# Fitting a minibinder to an arginine and its aromatic neighbors

An arginine on a loop places a positive charge among the tyrosines and phenylalanines of this binding site. It belongs to our target, a dockerin domain-containing protein from a Marinimicrobia bacterium, and facing it is a helical minibinder of 68 residues.

Target sequence: MIKKILLCTYFSLVLAQVDTTITVDASDYNEWIYFSLRDAEVVYIEDPYSSYDWDIAFQRKHIKTNSGLSGMGMGAASVDSSMTWIDEWNNINSNLFNHEWIEDSVLNDFYDLTTHTFGPGIKNSALNSWGWFDDEYQLNVNHYVLHVLTSDGQNIVKFWPFSYYNNNGQGGFITFRYSSDFSINSCEYDIGDVSMDGNVNVTDVVSIINYILNNVDYNDCQLQIADYSQDGIINITDIIGIINIIIN

Starting binder sequence: MTIKERIESALEKGAKAVYAELRSRVKGGASEEELKEFLSSLSSLADEGNERAKRLFERLVDKAEEMM

Predicted complex (target, then binder):
Amino acid sequence: MIKKILLCTYFSLVLAQVDTTITVDASDYNEWIYFSLRDAEVVYIEDPYSSYDWDIAFQRKHIKTNSGLSGMGMGAASVDSSMTWIDEWNNINSNLFNHEWIEDSVLNDFYDLTTHTFGPGIKNSALNSWGWFDDEYQLNVNHYVLHVLTSDGQNIVKFWPFSYYNNNGQGGFITFRYSSDFSINSCEYDIGDVSMDGNVNVTDVVSIINYILNNVDYNDCQLQIADYSQDGIINITDIIGIINIIIN
Amino acid sequence: MTIKERIESALEKGAKAVYAELRSRVKGGASEEELKEFLSSLSSLADEGNERAKRLFERLVDKAEEMM
Repeated sequence: MIKKILLCTYFSLVLAQVDTTITVDASDYNEWIYFSLRDAEVVYIEDPYSSYDWDIAFQRKHIKTNSGLSGMGMGAASVDSSMTWIDEWNNINSNLFNHEWIEDSVLNDFYDLTTHTFGPGIKNSALNSWGWFDDEYQLNVNHYVLHVLTSDGQNIVKFWPFSYYNNNGQGGFITFRYSSDFSINSCEYDIGDVSMDGNVNVTDVVSIINYILNNVDYNDCQLQIADYSQDGIINITDIIGIINIIIN
Repeated sequence: MTIKERIESALEKGAKAVYAELRSRVKGGASEEELKEFLSSLSSLADEGNERAKRLFERLVDKAEEMM
């Protein structure tokens, strides 16, 4: 019994999230640069609205997701402006985090090079908060906690754009860091089934108690299904709720 | 001198001179059409290969988009 708990702890460490840092040339005023978070690369998309092959796209400072008016994807983004990635990158479990998901919509702040006017474009208003231009025309990064939901609706990704300029000081070169668990299978177990055996019983309660006592570590799926109260903290409230499931 | 010629001359002096040309027109009550001509003139210089014009145009537009 003890060896199975230790094996789960080791397995959780092998599935740690992967950080990727990428720079995209989004400097063109007329073209969107489409990106696959799963493949970690810029992708060519003939019909972006009808494709699930992209998760996020860039044009100048503008960022959009495969959602809402931008695409038929099941994507979105969220922002928590009370926190920063500077402090929280390694602390937040994105699967336990409360997201206010925002889909892409029309905003009227797009410059048209042909007419030299400002007009409508489609982007994500949550991601639009990533930076601001000061009175010296320099972008300042807010470092807010941003998340992107992938086009298939399956993965929540930490998203941190932190530079707008290339080495020559030209704007529109977005450098961003993102972290995902694409290698982790979707969590297909019922709430409380931390033993992952298809049943919620006393063994699961004992396991959660051992987790609270720091005797075992949980992977992200176990953390998700142990959190009965959905408050991002695994404590006695969750144990009571899971016992109630077992008894009733 | 045309607006484009004034901007080109200001570019040789530096970014502050270009911003001063714009500021002067705004302070003087320039119409929407006059300000549009200023931006299009700067864009035209950038398209002709003036790297300083390109950089200043992009910075000006980036800030202006945020204000919309």

Every structure and outcome here comes from computed models of the complex, with nothing measured in the lab.

That arginine is the target's Arg60. The binder's fourth helix runs past it and makes most of the contacts, with help from helices 2 and 3. All mutations are in the binder, and each mutant is made from and compared with the current lead, initially the starting design.

## Helix 4 and the target's polar groups

R55S/D62V changes two residues on helix 4. The binder's Arg55 hydrogen-bonds to the backbone of target Asn168, while its Asp62 forms a salt bridge with target Arg60, hydrogen-bonds to Tyr164 and rests against Phe133. The predicted outcome for engagement of the target is a large loss. The mutant has no reliable placement, so its contacts are unknown. Valine can supply neither aspartate's charge nor its hydrogen bond, a plausible cause, though losing Arg55 may contribute.

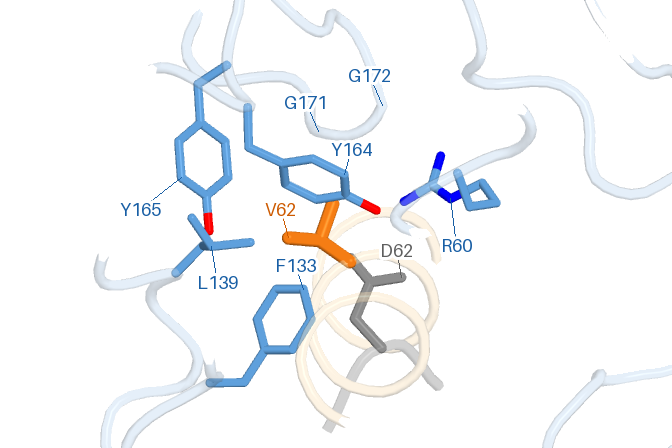
D62V laid onto the current lead's pose, with the old side chain gray, the new one orange, and target residues including Arg60, Phe133 and Tyr164 blue. These views use one predicted model apiece and draw its polar contacts as dashes; the text goes by what most predictions agree on, which may be fewer bonds.

R59K/D62T puts lysine at the binder's Arg59, which lies against target Tyr137, and threonine at Asp62, opposite target Arg60. Predicted affinity decreases relative to the current lead, and the binding geometry becomes uncertain. Lysine preserves a charge whereas threonine removes one, so suspicion falls mainly on position 62.

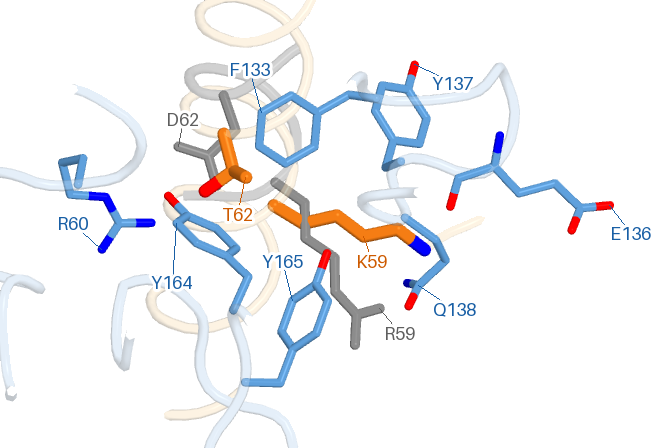
R59K/D62T overlaid on the current lead's pose, near target Arg60, Tyr137 and Tyr164.

K63Q/M68F moves toward the binder's C terminus. Lys63 pairs with target Asp135, hydrogen-bonds to the Phe133 backbone and lies along Phe133 and Tyr137. Met68, just past the helix, touches target Asp109 and Phe118. With these mutations, binding is likely to be poorer. No dependable complex emerges, but glutamine gives up a positive charge, and a rigid ring may fit less easily than flexible methionine.

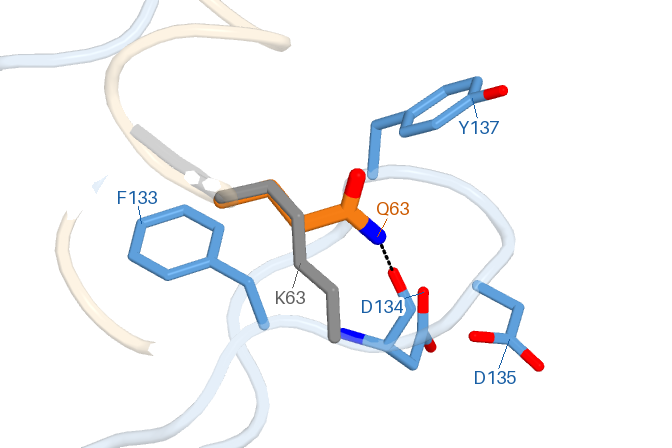
K63Q beside target Phe133, Asp134, Asp135 and Tyr137.

E65R/E66G replaces adjacent glutamates on the binder. Glu65 hydrogen-bonds to target His62 and the Tyr111 backbone while nestling against Asp109, Tyr111 and Phe118. Glu66 lies against target Trp132 and Phe133, hydrogen-bonding to the latter's backbone. In this mutant, the binder's modelled hold is much weaker, with no settled pose. Arginine reverses a charge and glycine both deletes a side chain and tends to destabilize helices, so either could be responsible.

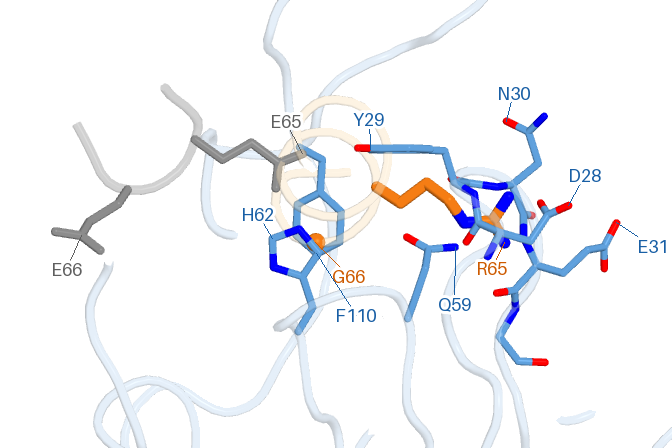
E65R/E66G superimposed on the current lead's pose, with target Tyr29, His62 and Phe110 among the residues drawn.

F57W/D62T enlarges the binder's Phe57, which sits against target Tyr29, Tyr111 and Leu113, and again replaces the aspartate facing target Arg60. Its predicted affinity comes out far behind the current lead's, and its position on the target is unclear. The drop exceeds that of R59K/D62T, hinting that tryptophan is an awkward fit, although the two mutants also differ at position 59.

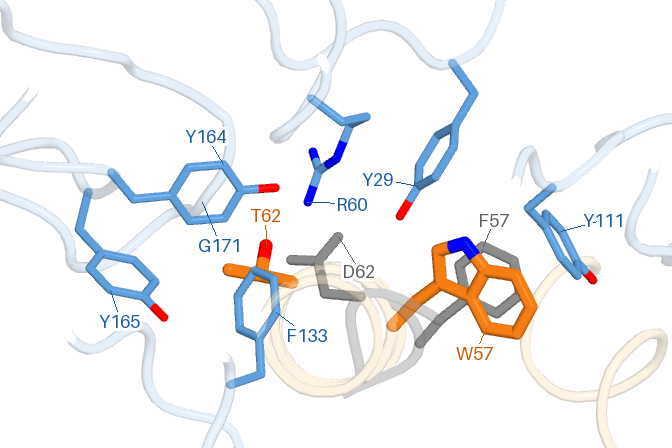
F57W/D62T laid onto the current lead's pose, near target Tyr29, Arg60, Tyr111 and Tyr164.

## Along the target's tyrosines

Y19L/E58Q alters the binder's Tyr19, which reaches from helix 2 to target Tyr137, and Glu58, which touches target Tyr29 and forms a salt bridge with Arg60. The resulting complex is likely looser than the current lead's. Its contacts cannot be read with confidence. Glutamine keeps glutamate's shape without its charge, and leucine offers no ring to Tyr137, so both could carry a cost.

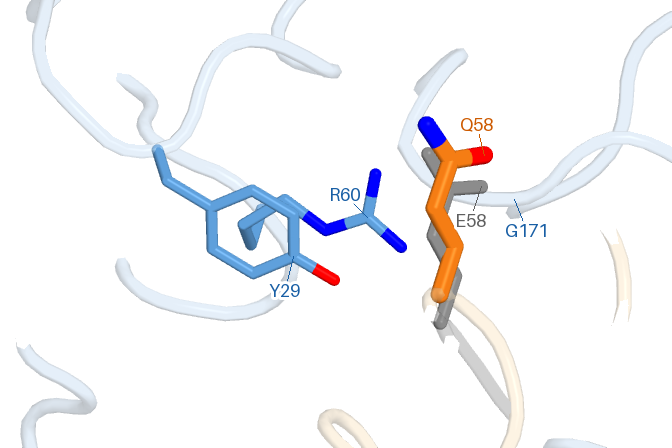
E58Q with target Tyr29, Arg60 and Gly171.

F57D/E65A swaps the binder's ring against target Tyr29, Tyr111 and Leu113 for an acid, and trims the glutamate that bonds to target His62. The computed result is a large loss of engagement, leaving no trustworthy pose. Burying a charge against hydrophobic groups is probably costly, and alanine's side chain cannot form hydrogen bonds.

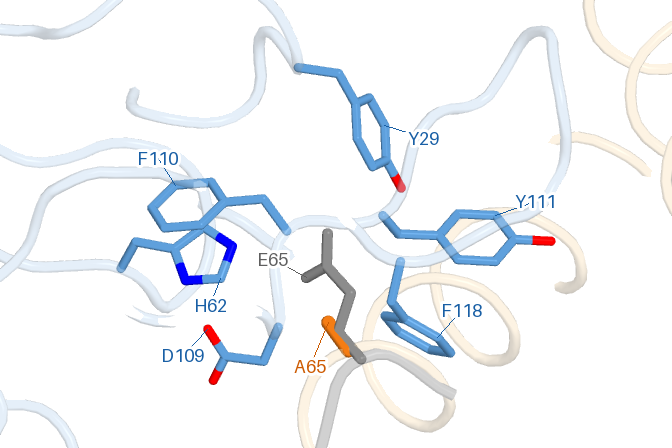
E65A among target His62, Asp109, Tyr111 and Phe118.

R59M/D62W makes two charged binder positions hydrophobic: Arg59 beside target Tyr137, and Asp62 beside target Arg60 and Tyr164. Expected affinity falls steeply relative to the current lead. The binder finds no convincing placement, perhaps because tryptophan, despite the aromatic surroundings, brings considerable bulk and no countercharge for the arginine.

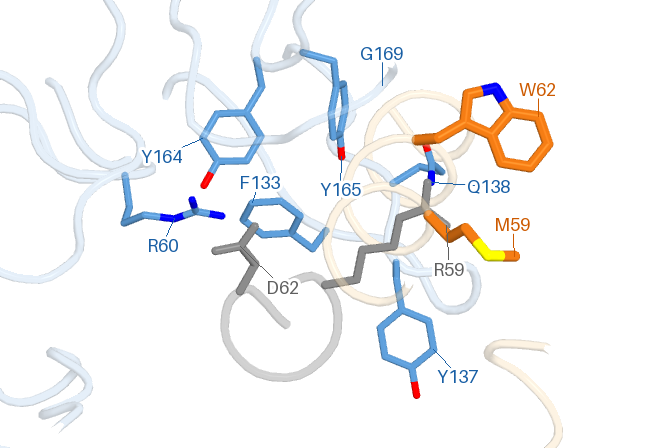
R59M/D62W overlaid on the current lead's pose, near target Arg60, Phe133, Tyr137 and Tyr164.

R55L/D62N replaces the binder arginine that bonds to the backbone of target Asn168, and turns the aspartate facing target Arg60 into an amide. If these mutations are made, binding is likely to be far poorer. The pose is again unresolved. Asparagine is nearly aspartate's size, which suggests that shape alone is insufficient at position 62, but R55L clouds the comparison.

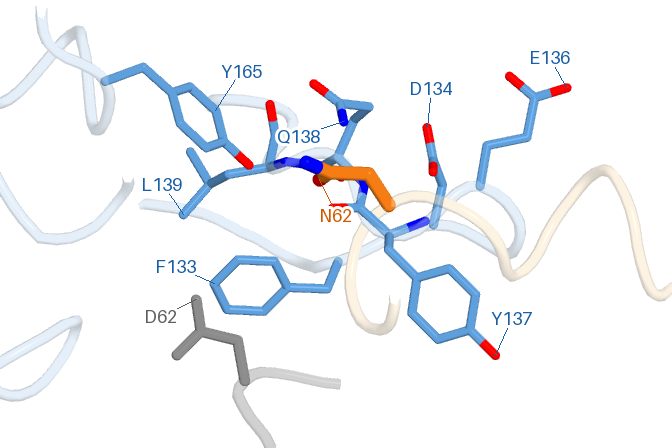
D62N superimposed on the current lead's pose, with target Phe133, Tyr137, Leu139 and Tyr165.

A64P/E65H changes the binder's Ala64, which touches target Phe118, and Glu65, the partner of target His62 and the Tyr111 backbone. The predicted hold on the target is much weaker, and no clear binding mode remains. Proline probably disturbs the end of helix 4, while histidine may miss the hydrogen bonds that glutamate reaches.

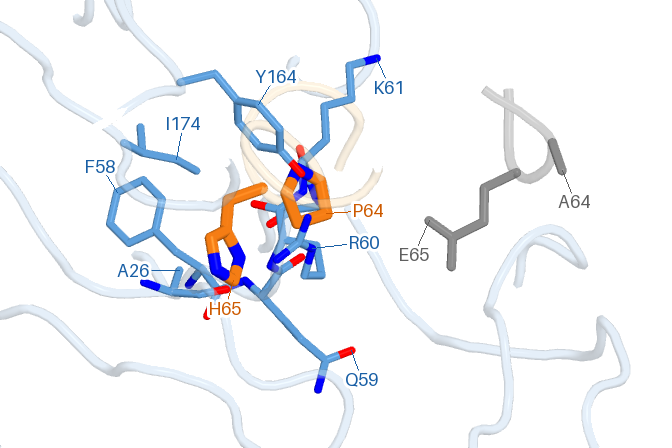
A64P/E65H laid onto the current lead's pose, near target Arg60, Lys61, His62 and Tyr164.

E51R/F57L reverses the charge of the binder's Glu51, which only grazes target Gln170, and puts leucine in place of the ring against target Tyr29, Tyr111 and Leu113. Set against the current lead, computed affinity comes out far behind. Without a reliable structure the cause stays open: leucine may cover the tyrosines less well, or the charge reversal may be unfavorable.

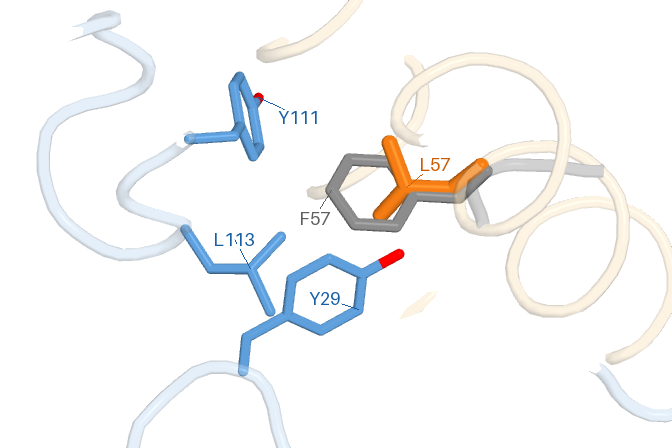
F57L facing target Tyr29, Tyr111 and Leu113.

## The flanking helices and their helix 4 neighbors

K36R/L39F sits on the binder's helix 3. Lys36 lies across target His116 and Thr117, and Leu39 only just reaches target Tyr111. This complex is likely much tighter, and the mutant becomes the current lead.

Arg36 keeps lysine's partners, while Phe39 settles against target Tyr111 and Phe118. Elsewhere, the binder's Tyr19 gains a backbone hydrogen bond to target Tyr137, and its Phe57 loses contact with target Tyr29. A ring filling space that leucine leaves open is a reasonable explanation, although this mutant cannot separate the two mutations.

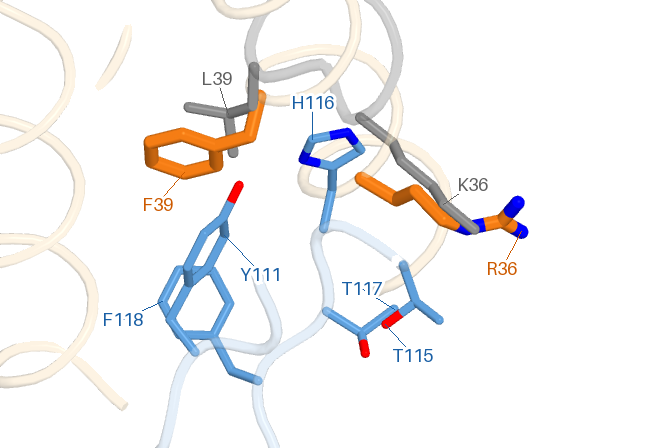
K36R/L39F alongside target Tyr111, His116, Thr117 and Phe118.

R36K/E58D restores the binder's lysine beside target His116 and Thr117, and shortens the glutamate that meets target Tyr29 and Arg60. The predicted outcome is an improvement in engagement, so this becomes the current lead, with Phe39 retained.

Asp58 keeps the salt bridge and packing and adds a hydrogen bond to target Tyr29, suggesting that the shorter acid positions its carboxylate better. Position 36 has the same partners either way, and arginine there appears dispensable.

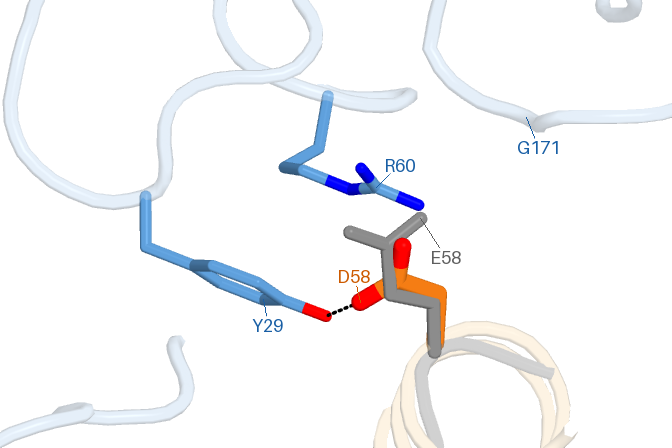
E58D next to target Tyr29, Arg60 and Gly171.

K16G/A64V removes the side chain of the binder's Lys16, which brushes target Glu136 from helix 2, and enlarges the alanine against target Phe118. Modelled affinity decreases, and the current lead stays. Gly16 makes no consistent contact, and Val64 still touches only Phe118. The contacts explain little here, though both new residues favor helices less than those they replace.

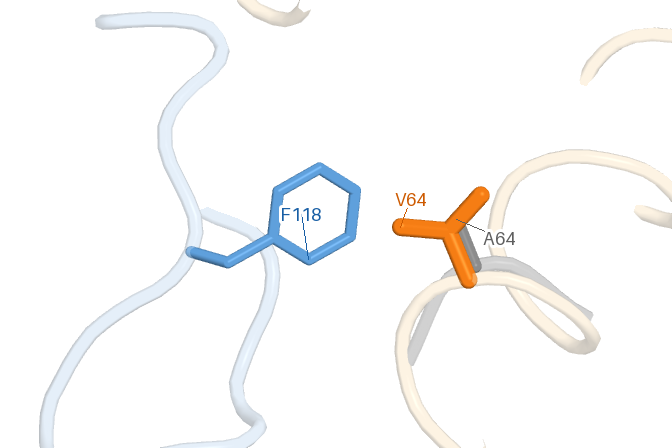
A64V against target Phe118.

R23E/S40A changes the binder's Arg23, on helix 2 and in marginal contact with target Asp135 and Tyr137, and Ser40, on helix 3 against target His116. With these mutations binding is likely to be better, and both pass into the current lead.

Glu23 lies against target Tyr137 and hydrogen-bonds to it, while the bond from the binder's Tyr19 backbone to that tyrosine disappears. Ala40 still meets target His116. The gain could reflect the new side-chain bond, alanine's preference for helices, or both.

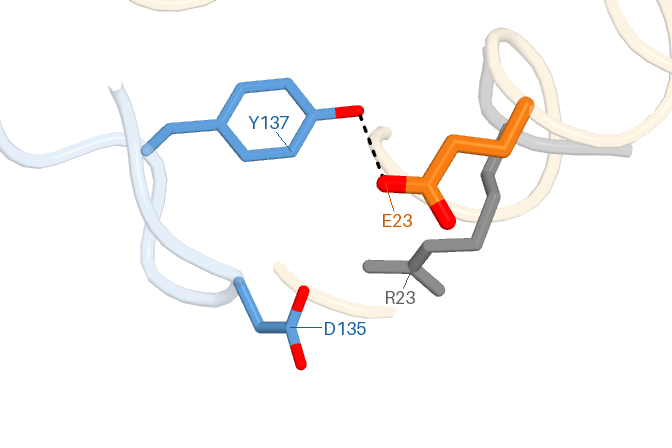
R23E with target Asp135 and Tyr137.

## Around the target's Phe133 and Tyr137

R59M/E66F replaces the binder's Arg59, against target Tyr137, and Glu66, which covers target Trp132 and Phe133 and bonds to the Phe133 backbone. The binder's expected hold is much weaker, so neither mutation is kept.

Both new side chains retain their packing partners, but Phe66 cannot make the hydrogen bond. The binder's Lys63 also shifts its bond from the backbone of target Phe133 to that of Asp134, its Asp58 loses the salt bridge with target Arg60, and its Leu22 leaves target Tyr137. One reading is that Glu66 helps keep the whole binder aligned, though R59M may share the blame.

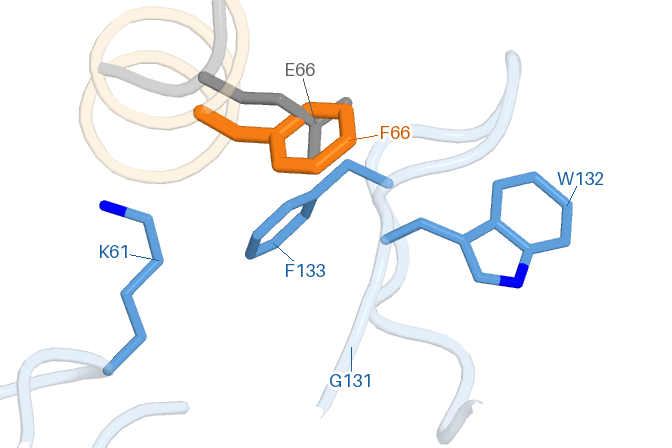
E66F near target Lys61, Gly131, Trp132 and Phe133.

L60Q/D62V makes the binder's Leu60, which rests on target Tyr137, polar, and puts valine at the aspartate bonded to target Arg60 and Tyr164. The complex is likely far looser than the current lead's, and the mutant is set aside. It cannot be placed reliably, plausibly because it gives up both a hydrophobic contact and a charged anchor.

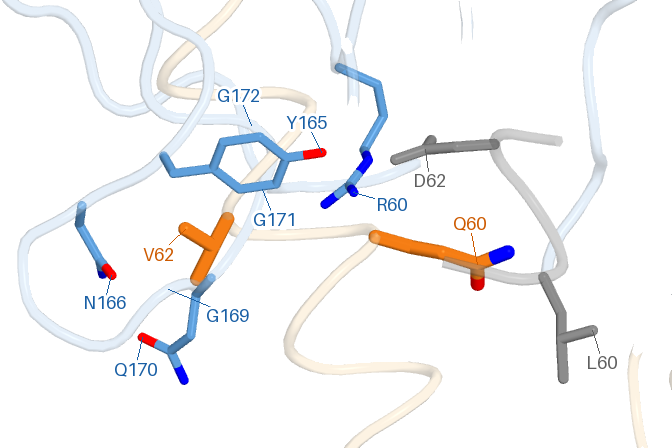
L60Q/D62V overlaid on the current lead's pose, with target Arg60, Tyr165, Asn166 and Gln170.

## The interface as a whole

The best design in this series carries R23E/L39F/S40A/E58D. It is predicted to bind far better than the start, and its interface is modelled with confidence.

Final binder sequence: MTIKERIESALEKGAKAVYAELESRVKGGASEEELKEFFASLSSLADEGNERAKRLFDRLVDKAEEMM

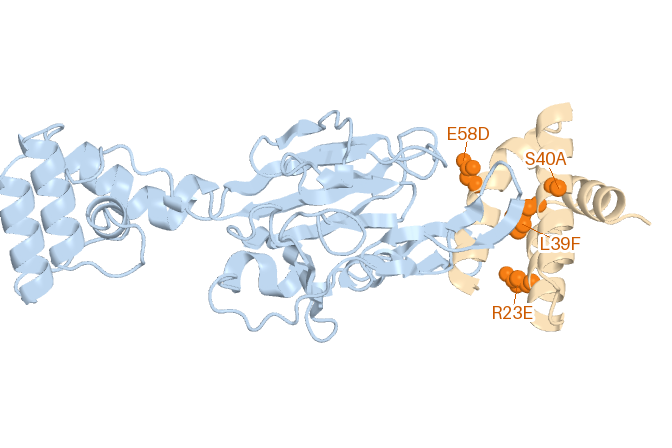
The final complex, with the target pale blue, the binder pale orange, and the side chains changed by R23E/L39F/S40A/E58D as orange spheres.

The predictions favor a binder whose fourth helix presents well-placed acids. Asp58 and Asp62 share the target's Arg60 and hydrogen-bond to its Tyr29 and Tyr164, respectively. The binder's Glu65 meets target Lys61, His62 and the Tyr111 backbone, while its Glu66 and Lys63 bond to the backbone of target Phe133.

Around those polar contacts, the models favor phenylalanine at binder positions 39 and 57, both against target Tyr111, with compact side chains at Ala40, Val61 and Ala64. Position 36 accommodates lysine or arginine. The target's Tyr137 is surrounded by the binder's Tyr19, Leu22, Arg59 and Leu60, with Glu23 supplying a hydrogen bond.

Because the mutations come in pairs, each preference remains an inference. Still, the predictions argue against removing the charges at binder positions 58, 62, 65 and 66, replacing Phe57, or putting glycine or proline into the helices. On this aromatic surface, an added ring looks most promising where a hydrophobic side chain falls short, and least promising where it displaces a hydrogen-bonded acid.